User: The target is a bacterial PaaI family thioesterase: VSAEKCQLTLTVKDVHKQPYGLVHGGLNGVLIETACSLGANENVPENTFAVGIDLQVNHLRSVHDGSLTVIATPDHSGKTLQVWEAKIYNADHQLTSVGRCTLTNK

The starting design is a 94-residue minibinder: RTAIDRGFERAARALSEESDESLLRLLGAAATQRRQVRRYRDEETGRTVLAMALPMPADGRTVPVFAFYVRSPRENRVYFFDADGRLLFPAEVS

Predicted structure:
């Protein structure tokens, strides 16, 4: 992870054992905000934080068992606000979700 | 103490039970901070933790998910916990 990019990789297994909201839209939102937040927090001094204040997500494909790759990149890295976007891909390299996170530097 | 503070404490305890003693001390320090985002660094090992409380929609409600990003020369991973301290899944960070 860096101030220019964050990538997450994970394996989704046993989707029936996950909380219902996490399997559907919840998973996409959690992954997108996490990837954006990790990248954004590389852009601030160690005594401060970037905290998410807005999240927009589009759910494009169902998530099934298998690998997911989340890639977050910055759109804006200001003194007060950061804007990051992220994309989620499945093992077949198909786009499953996109989103944008606004963070405030505190 | 807020529900968010209690969720951080439960998640930190769960993670420390699967980790070495230096991470246990680091997570204990993290659990005492009362913020939505928390940072800790173990100077002895170089290990750092960034902990976050994230909202997740679930069945018409919003519930917290607790993400613990653990970084060291040998680990670069985020762990996700529910409010009861149950590990949902990890993800590799790069």
């Amino acid at each position: 992870v860096s101030a220019e990019k964050c990538q997450l990789t994970l394996t989704v297994k046993d989707v029936h054992k996950q909380p219902y909201g996490l399997v559907h839209g919840g998973l996409n939102g959690v992954l997108i905000e996490t990837a954006c937040s990790l990248g954004a927090n590389e852009n601030v001094p160690e005594n401060t934080f970037a905290v998410g204040i807005d999240l927009q997500v589009n759910h494009l494909r169902s998530v099934h068992d298998g690998s997911l790759t989340v890639i977050a990149t910055p759109d804006h890295s200001g003194k007060t606000l950061q804007v990051w976007e992220a994309k989620i891909y499945n093992a077949d390299h198909q786009l499953t979700s996109v989103g944008r996170c606004t963070l405030t530097n505190k | 103490r807020t529900a968010i503070d209690r969720g951080f404490e439960r998640a930190a305890r769960a993670l420390s039970e699967e980790s070495d003693e230096s991470l246990l001390r680091l997570l204990g320090a993290a659990a005492t901070q009362r913020r939505q985002v928390r940072r800790y660094r173990d100077e002895e090992t170089g290990r750092t933790v960034l902990a976050m409380a994230l909202p997740m929609p679930a069945d018409g409600r919003t519930v917290p998910v607790f993400a613990f990003y653990v970084r060291s020369p040998r680990e670069n991973r985020v762990y996700f916990f529910d409010a009861d301290g149950r590990l949902l899944f990890p993800a590799e960070v790069s």

How does it sit?

Reply: All structures and binding effects here are computed, not measured. The binder's sheet covers a helical stretch of the target, with binder M52, L54, M56, V65, Y69 and F80 against target V30 to L38. Binder F89 nestles among target L10, L22, L27 and L31, and the binder's last strand pairs with target Q7 and T9. On the other flank, binder R35 and V37 meet target F49.

User: The first step mutates the binder from M to N at position 56, R to I at 71 and P to F at 90. M56 touches target L22, G26 and V30, R71 forms a salt bridge with target E42, and P90 grazes target L10. How would it fare?

Reply: Likely worse, so the start remains the working design. N56 and I71 lose those contacts, and F90 still only grazes L10. A short polar side chain probably suits the nonpolar patch at 56 poorly.

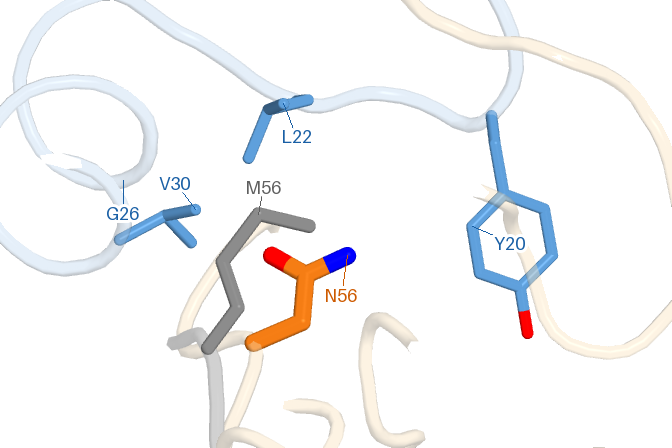
M to N at position 56 near target L22, G26 and V30, with the old side chain gray, the new one orange and the target blue. Here and below, any dashes link polar atoms that lie close in one sampled model; some don't hold up in repeat predictions, and the text doesn't count them.

User: Take R to I at position 38, Y to V at 69 and S to N at 94. R38 is uninvolved, Y69 touches target V1 and L38, and S94's backbone bonds to target V1 and Q7. Is affinity enhanced?

Reply: No, it is predicted to diminish. N94 adds a hydrogen bond to target T9, but V69 no longer reaches V1. Losing the ring may outweigh the new bond.

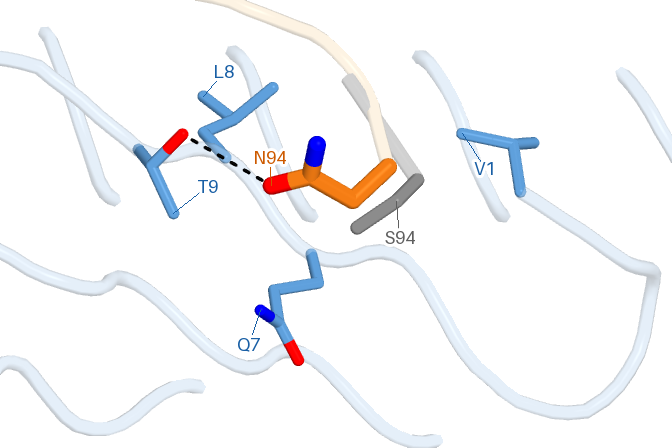
S to N at position 94, with target V1, Q7, L8 and T9.

User: Now R to A at position 35, L to V at 54 and Y to W at 69. These touch target F49, E33, and V1 and L38, respectively. Keep or toss?

Reply: Either, since predicted binding is about the same; the working design stays. Each replacement retains its partners, while V54 adds target V30 and W69 adds target E42. A larger ring seems tolerable at 69.

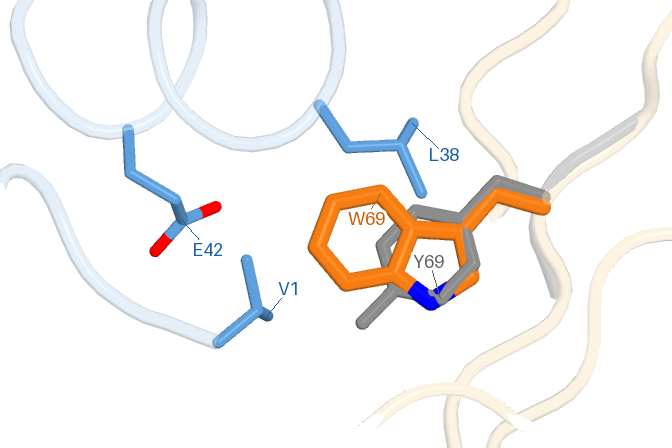
Y to W at position 69, with target V1, L38 and E42.

User: Consider R to Q at position 35, M to F at 52 and R to Q at 71. R35 touches target F49, M52 target S37 and L38, and R71 target E42. Does the interaction weaken?

Reply: No, the prediction is essentially unaffected, and nothing is carried forward. Q35 keeps F49, F52 adds target T34, and Q71 gives up the salt bridge. That bridge appears dispensable, or other gains offset it.

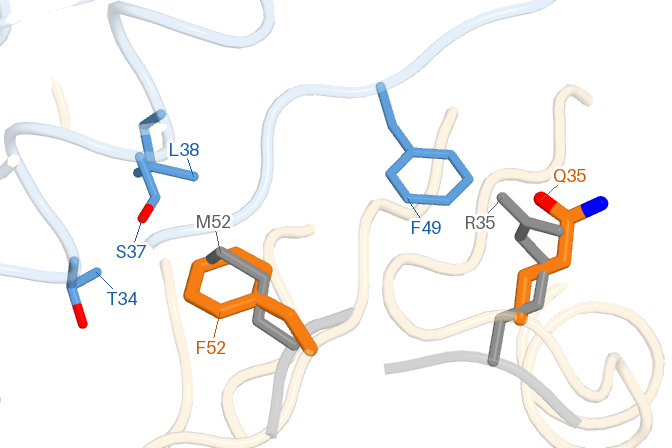
M to F at position 52 and R to Q at 35, with target T34, S37, L38 and F49.

User: How would L to N at position 50, L to F at 54 and S to H at 94 fare? L50 rests against target N41, L54 against target E33, and S94 pairs with the target's backbone.

Reply: Likely worse than the working design. F54 spreads onto target T34 and S37, and H94 bonds to target T9, but N50 lets go of N41. Binder R39 also loses its bond to N41's backbone, so the cost may lie on that flank.

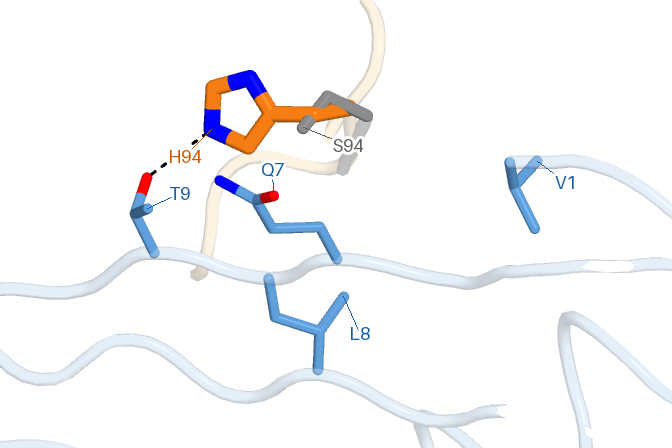
S to H at position 94, with target V1, Q7, L8 and T9.

User: Try D to V at position 59, V to A at 65 and E to N at 92. D59 skims target Y20, V65 touches target V30, and E92's backbone bonds to target T9. Is affinity higher?

Reply: No, it is computed to be lower. N92 preserves the backbone bond, but V59 and A65 lose touch. Alanine is probably too small to cover V30.

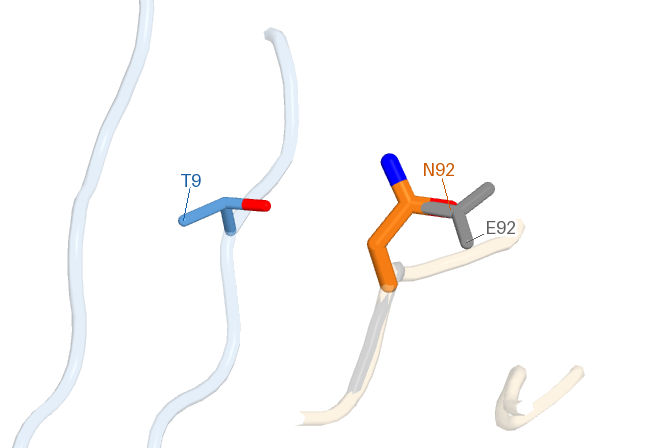
E to N at position 92, with target T9.

User: Keep or toss L to R at position 50, D to N at 59 and L to Q at 88? L50 meets target N41, D59 skims target Y20, and L88 covers target P19 and L22.

Reply: Toss; predicted binding worsens. R50 and N59 keep their neighbors, while Q88 leaves P19 and L22. Those nonpolar residues plausibly prefer leucine to an amide.

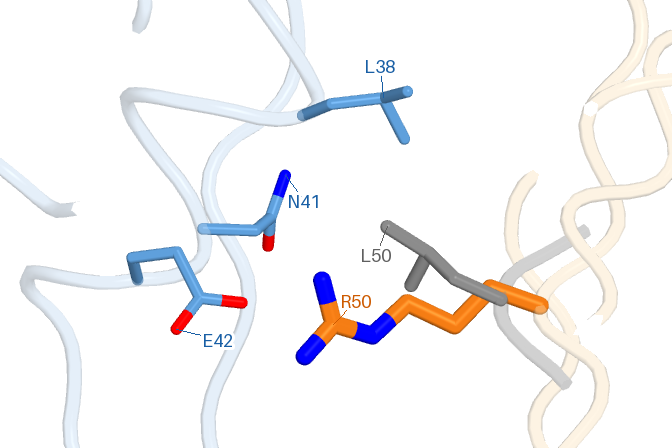
L to R at position 50, with target L38, N41 and E42.

User: Next come A to I at position 58, F to Y at 80 and V to F at 93. A58 brushes target G21, F80 touches target V30 and T34, and V93 sits among target V1, L8 and L38. Do they weaken binding?

Reply: Yes, greatly, in the prediction. Y80 gains a hydrogen bond to T34, but F93 shifts to target L8 and L10, and binder S94 loses its backbone pairing. The bulky ring may pry the strand end loose.

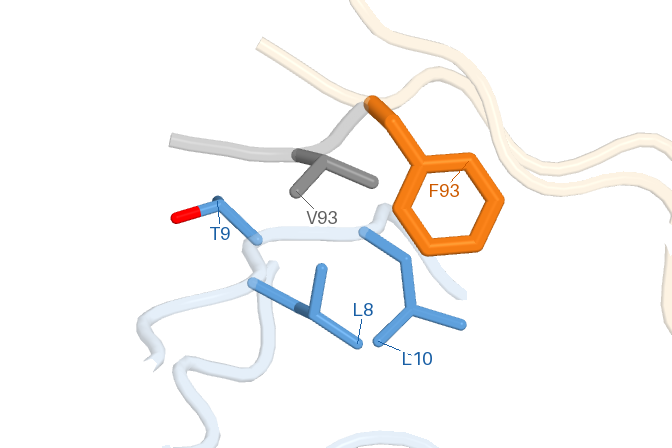
V to F at position 93, with target L8, T9 and L10 and the old binder overlaid on the new pose.

User: How would R to L at position 39, P to D at 90 and S to Q at 94 fare? R39 hydrogen-bonds to target N41 and T48, P90 grazes target L10, and S94 pairs with target V1 and Q7.

Reply: Likely on par, so the working design stands. L39 trades its bonds for contact with target F49, while Q94 adds bonds to target Q7 and T9. Gains and losses may cancel.

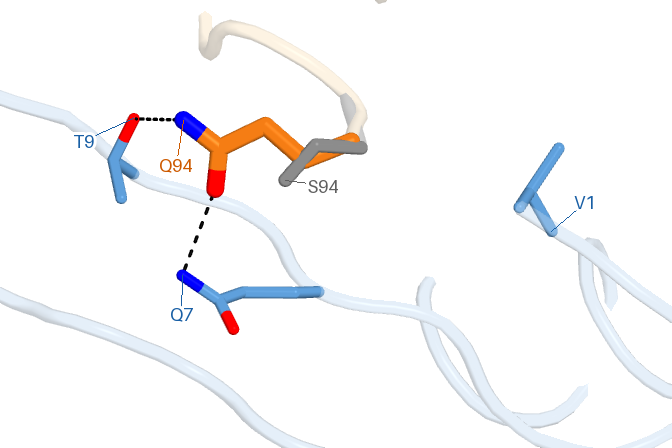
S to Q at position 94, with target V1, Q7 and T9.

User: Take F to M at position 89, A to R at 91 and E to A at 92. F89 fills the nonpolar site around target L27, A91 lightly meets target L8 to L10, and E92 pairs with target T9. Is affinity enhanced?

Reply: No, it is predicted to fall sharply. M89 leaves its site for a backbone bond to target Q18, and binder positions 91 to 93 lose their contacts. The ring probably helps anchor this strand, though no mutation is isolated.

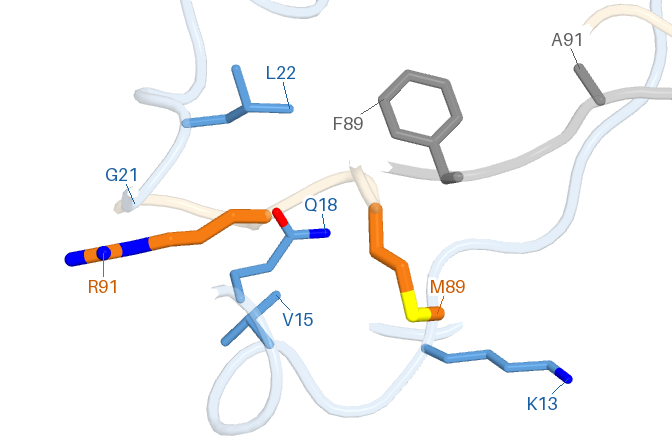
F to M at position 89 and A to R at 91, with target K13, V15, Q18, G21 and L22 and the old binder overlaid on the new pose.

User: Keep or toss D to E at position 5, R to V at 35 and Y to D at 69? D5 makes no contact, R35 touches target F49, and Y69 target V1 and L38.

Reply: Toss; modelled binding is far worse. V35 moves to target E33, D69 loses both partners, and binder R71's salt bridge disappears. A carboxylate likely fits badly beside nonpolar L38 and acidic E42 of the target.

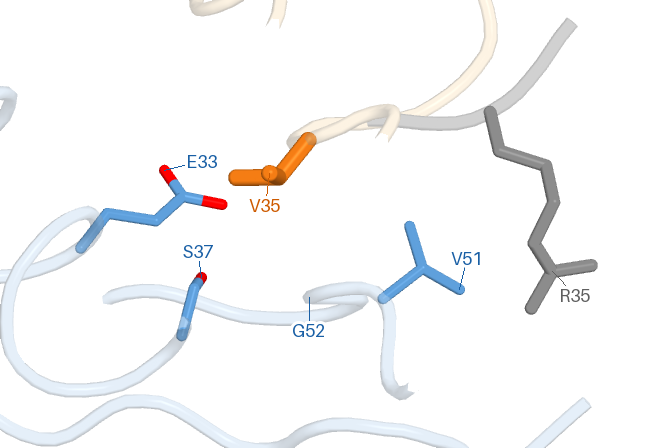
R to V at position 35, with target E33, S37, V51 and G52 and the old binder overlaid on the new pose.

User: Do R to Y at position 35, R to K at 71 and A to Y at 91 weaken the interaction? The old residues meet target F49, E42, and L8 to L10, respectively.

Reply: Yes, a large weakening is predicted. Y35 and K71 lose contact. Y91 reaches target L10 and L31, which binder F89 gives up, suggesting that the new ring crowds it out.

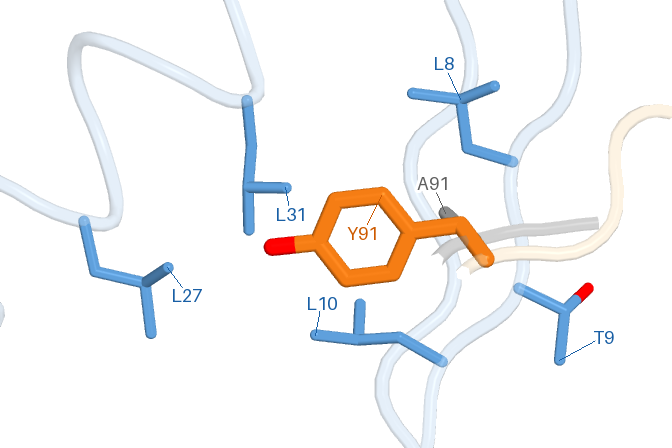
A to Y at position 91, with target L8, T9, L10, L27 and L31.

User: How would R to L at position 38, V to A at 65 and V to A at 93 fare? R38 is uninvolved, V65 touches target V30, and V93 target V1, L8 and L38.

Reply: Likely worse. Both alanines make only glancing contact. Together with the phenylalanine variant, this suggests that position 93 suits a medium-sized side chain.

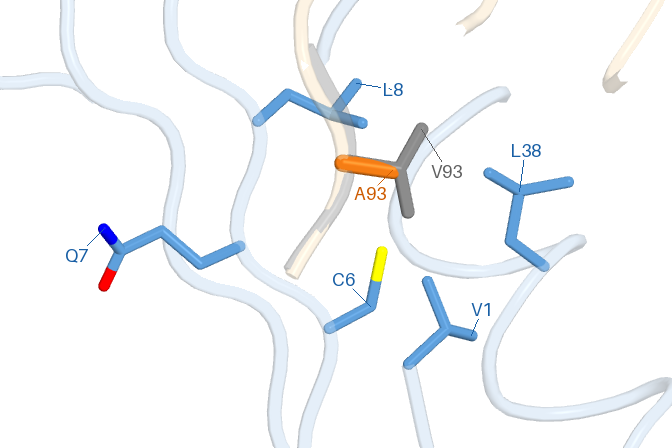
V to A at position 93, with target V1, C6, Q7, L8 and L38.

User: Consider E to Y at position 18, P to E at 57 and N to H at 76. Only P57 meets the target, brushing G21 and G26. Is affinity enhanced?

Reply: Yes, it is predicted to rise, and this becomes the working design. The mutated residues gain no contacts, so they offer no direct explanation. Elsewhere, binder T32, R34 and L50 now touch target F49, hinting at an indirect rearrangement.

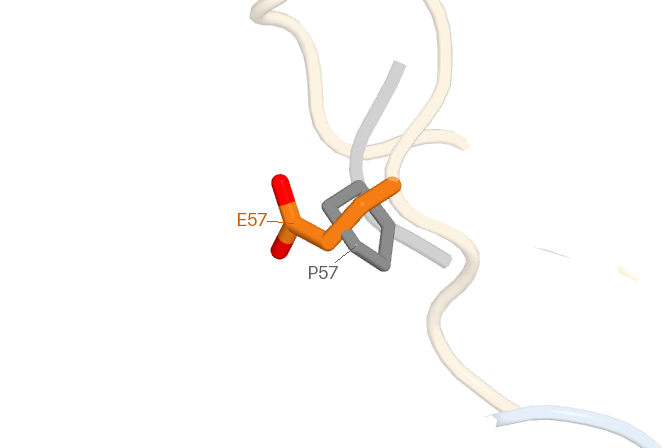
P to E at position 57, with no target residue close enough to draw.

User: Keep or toss R to K at position 39, H to F at 76 and F to K at 89? R39 now bonds to the backbone of target E46 and T48, H76 makes no contact, and F89 occupies its leucine-lined site.

Reply: Toss; the prediction is far worse and yields no reliable placement of the binder, so new contacts cannot be read. Burying a charge among the target's leucines is a plausible cause.

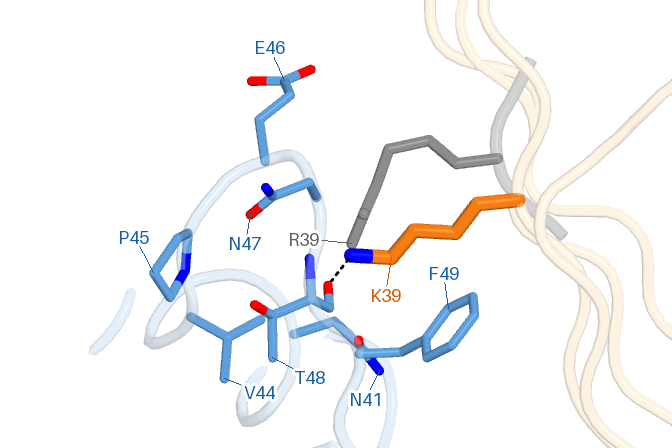
R to K at position 39, with target N41 and V44 to F49.

User: Do V to W at position 37, M to S at 56 and Y to V at 69 weaken binding? V37 touches target F49, M56 target L22, G26 and V30, and Y69 target V1 and L38.

Reply: Yes, modelled binding drops steeply. W37 keeps F49, but S56 hardly reaches its patch and V69 retains only L38. As before, shrinking positions 56 and 69 probably leaves nonpolar surface uncovered.

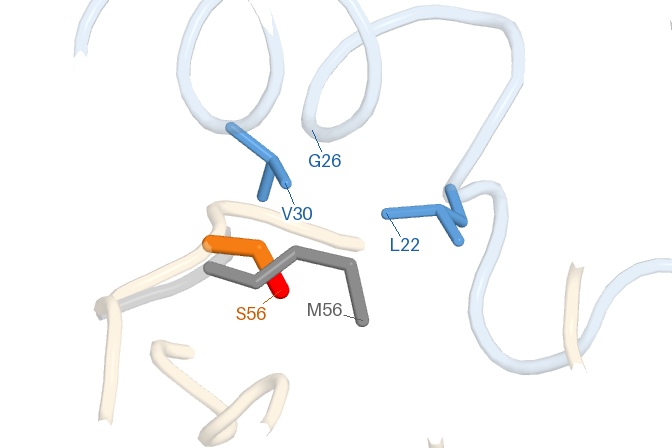
M to S at position 56, with target L22, G26 and V30.

User: How would R to Q at position 35, T to V at 48 and Y to H at 69 fare? R35 and T48 currently make no lasting contact, and Y69 touches target V1 and L38.

Reply: Likely better, and this becomes the working design. Q35 hydrogen-bonds to target E33, S37 and the backbone of G52, while binder A30 and A31 reach target K106. V48 makes no contact, and H69 keeps only L38. Glutamine's amide, both donor and acceptor, may suit this polar spot. It came in an earlier step without gain, however, so context seems to matter.

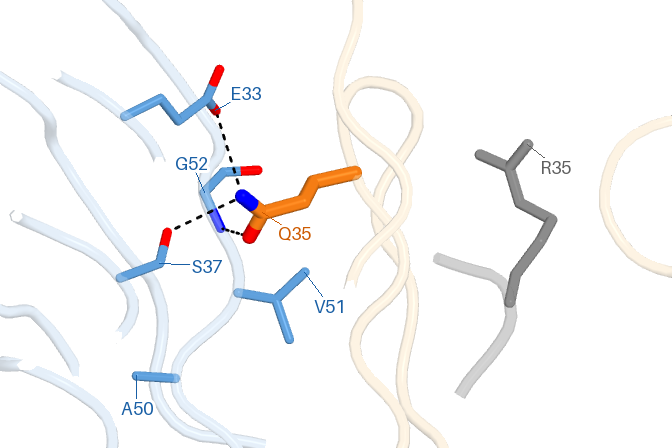
R to Q at position 35, with target E33, S37, A50, V51 and G52 and the old binder overlaid on the new pose.

User: Try A to V at position 29, R to L at 39 and S to Q at 94. A29 grazes target F49, R39 bonds to the backbone of target E46 and T48, and S94 pairs with target V1 and Q7. Is affinity enhanced?

Reply: No, it is predicted to diminish. Q94 again adds bonds, but V29 loses touch, L39 only brushes F49, and binder A31 releases target K106. L39 and Q94 were tolerated together earlier, so either V29 is costly or R39 matters more in this arrangement.

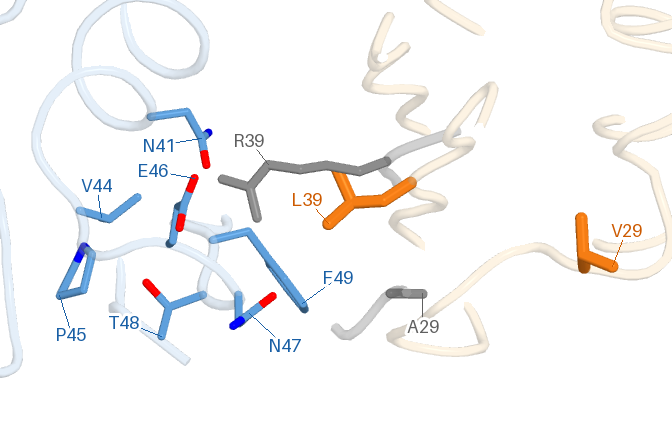
R to L at position 39 and A to V at 29, with target N41 and V44 to F49.

User: Which design is best overall?

Reply: The working design carrying Y18, Q35, V48, E57, H69 and H76, which is predicted to bind far better than the start, with a confidently modelled interface: RTAIDRGFERAARALSEYSDESLLRLLGAAATQRQQVRRYRDEETGRVVLAMALPMEADGRTVPVFAFHVRSPREHRVYFFDADGRLLFPAEVS

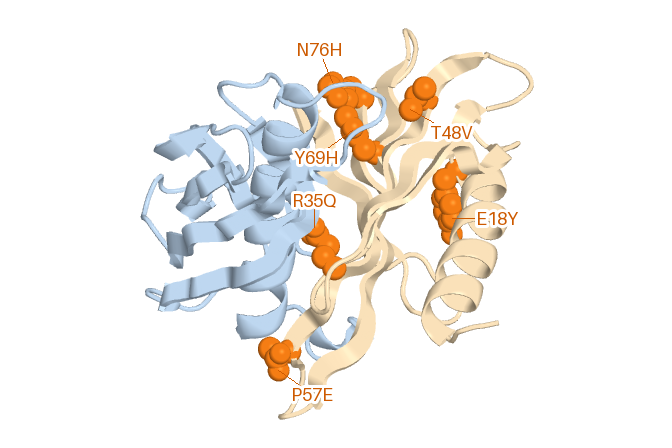
The final complex, with the target pale blue, the binder pale orange and side chains that differ from the start as orange spheres.

User: What does this target want from a binder?

Reply: The predictions favor nonpolar cover at the center: binder F89 in the target's leucine-lined site, M56, V65 and F80 around target V30, and leucines at binder 50 and 88. They favor a ring at binder 69 against target L38, and a small residue at 91 with valine at 93, leaving the last strand paired with the target. On the other flank, they favor binder Q35 bonding to target E33, S37 and G52, with R39 holding the backbone of target E46 and T48.

Because mutations come in groups, individual roles remain inferences. The predictions disfavor charge at binder 69 or 89, short polar residues at 56, alanine at 65 or 93, and bulk at 91 or 93. Extra side-chain hydrogen bonds at 94 bring no evident predicted gain.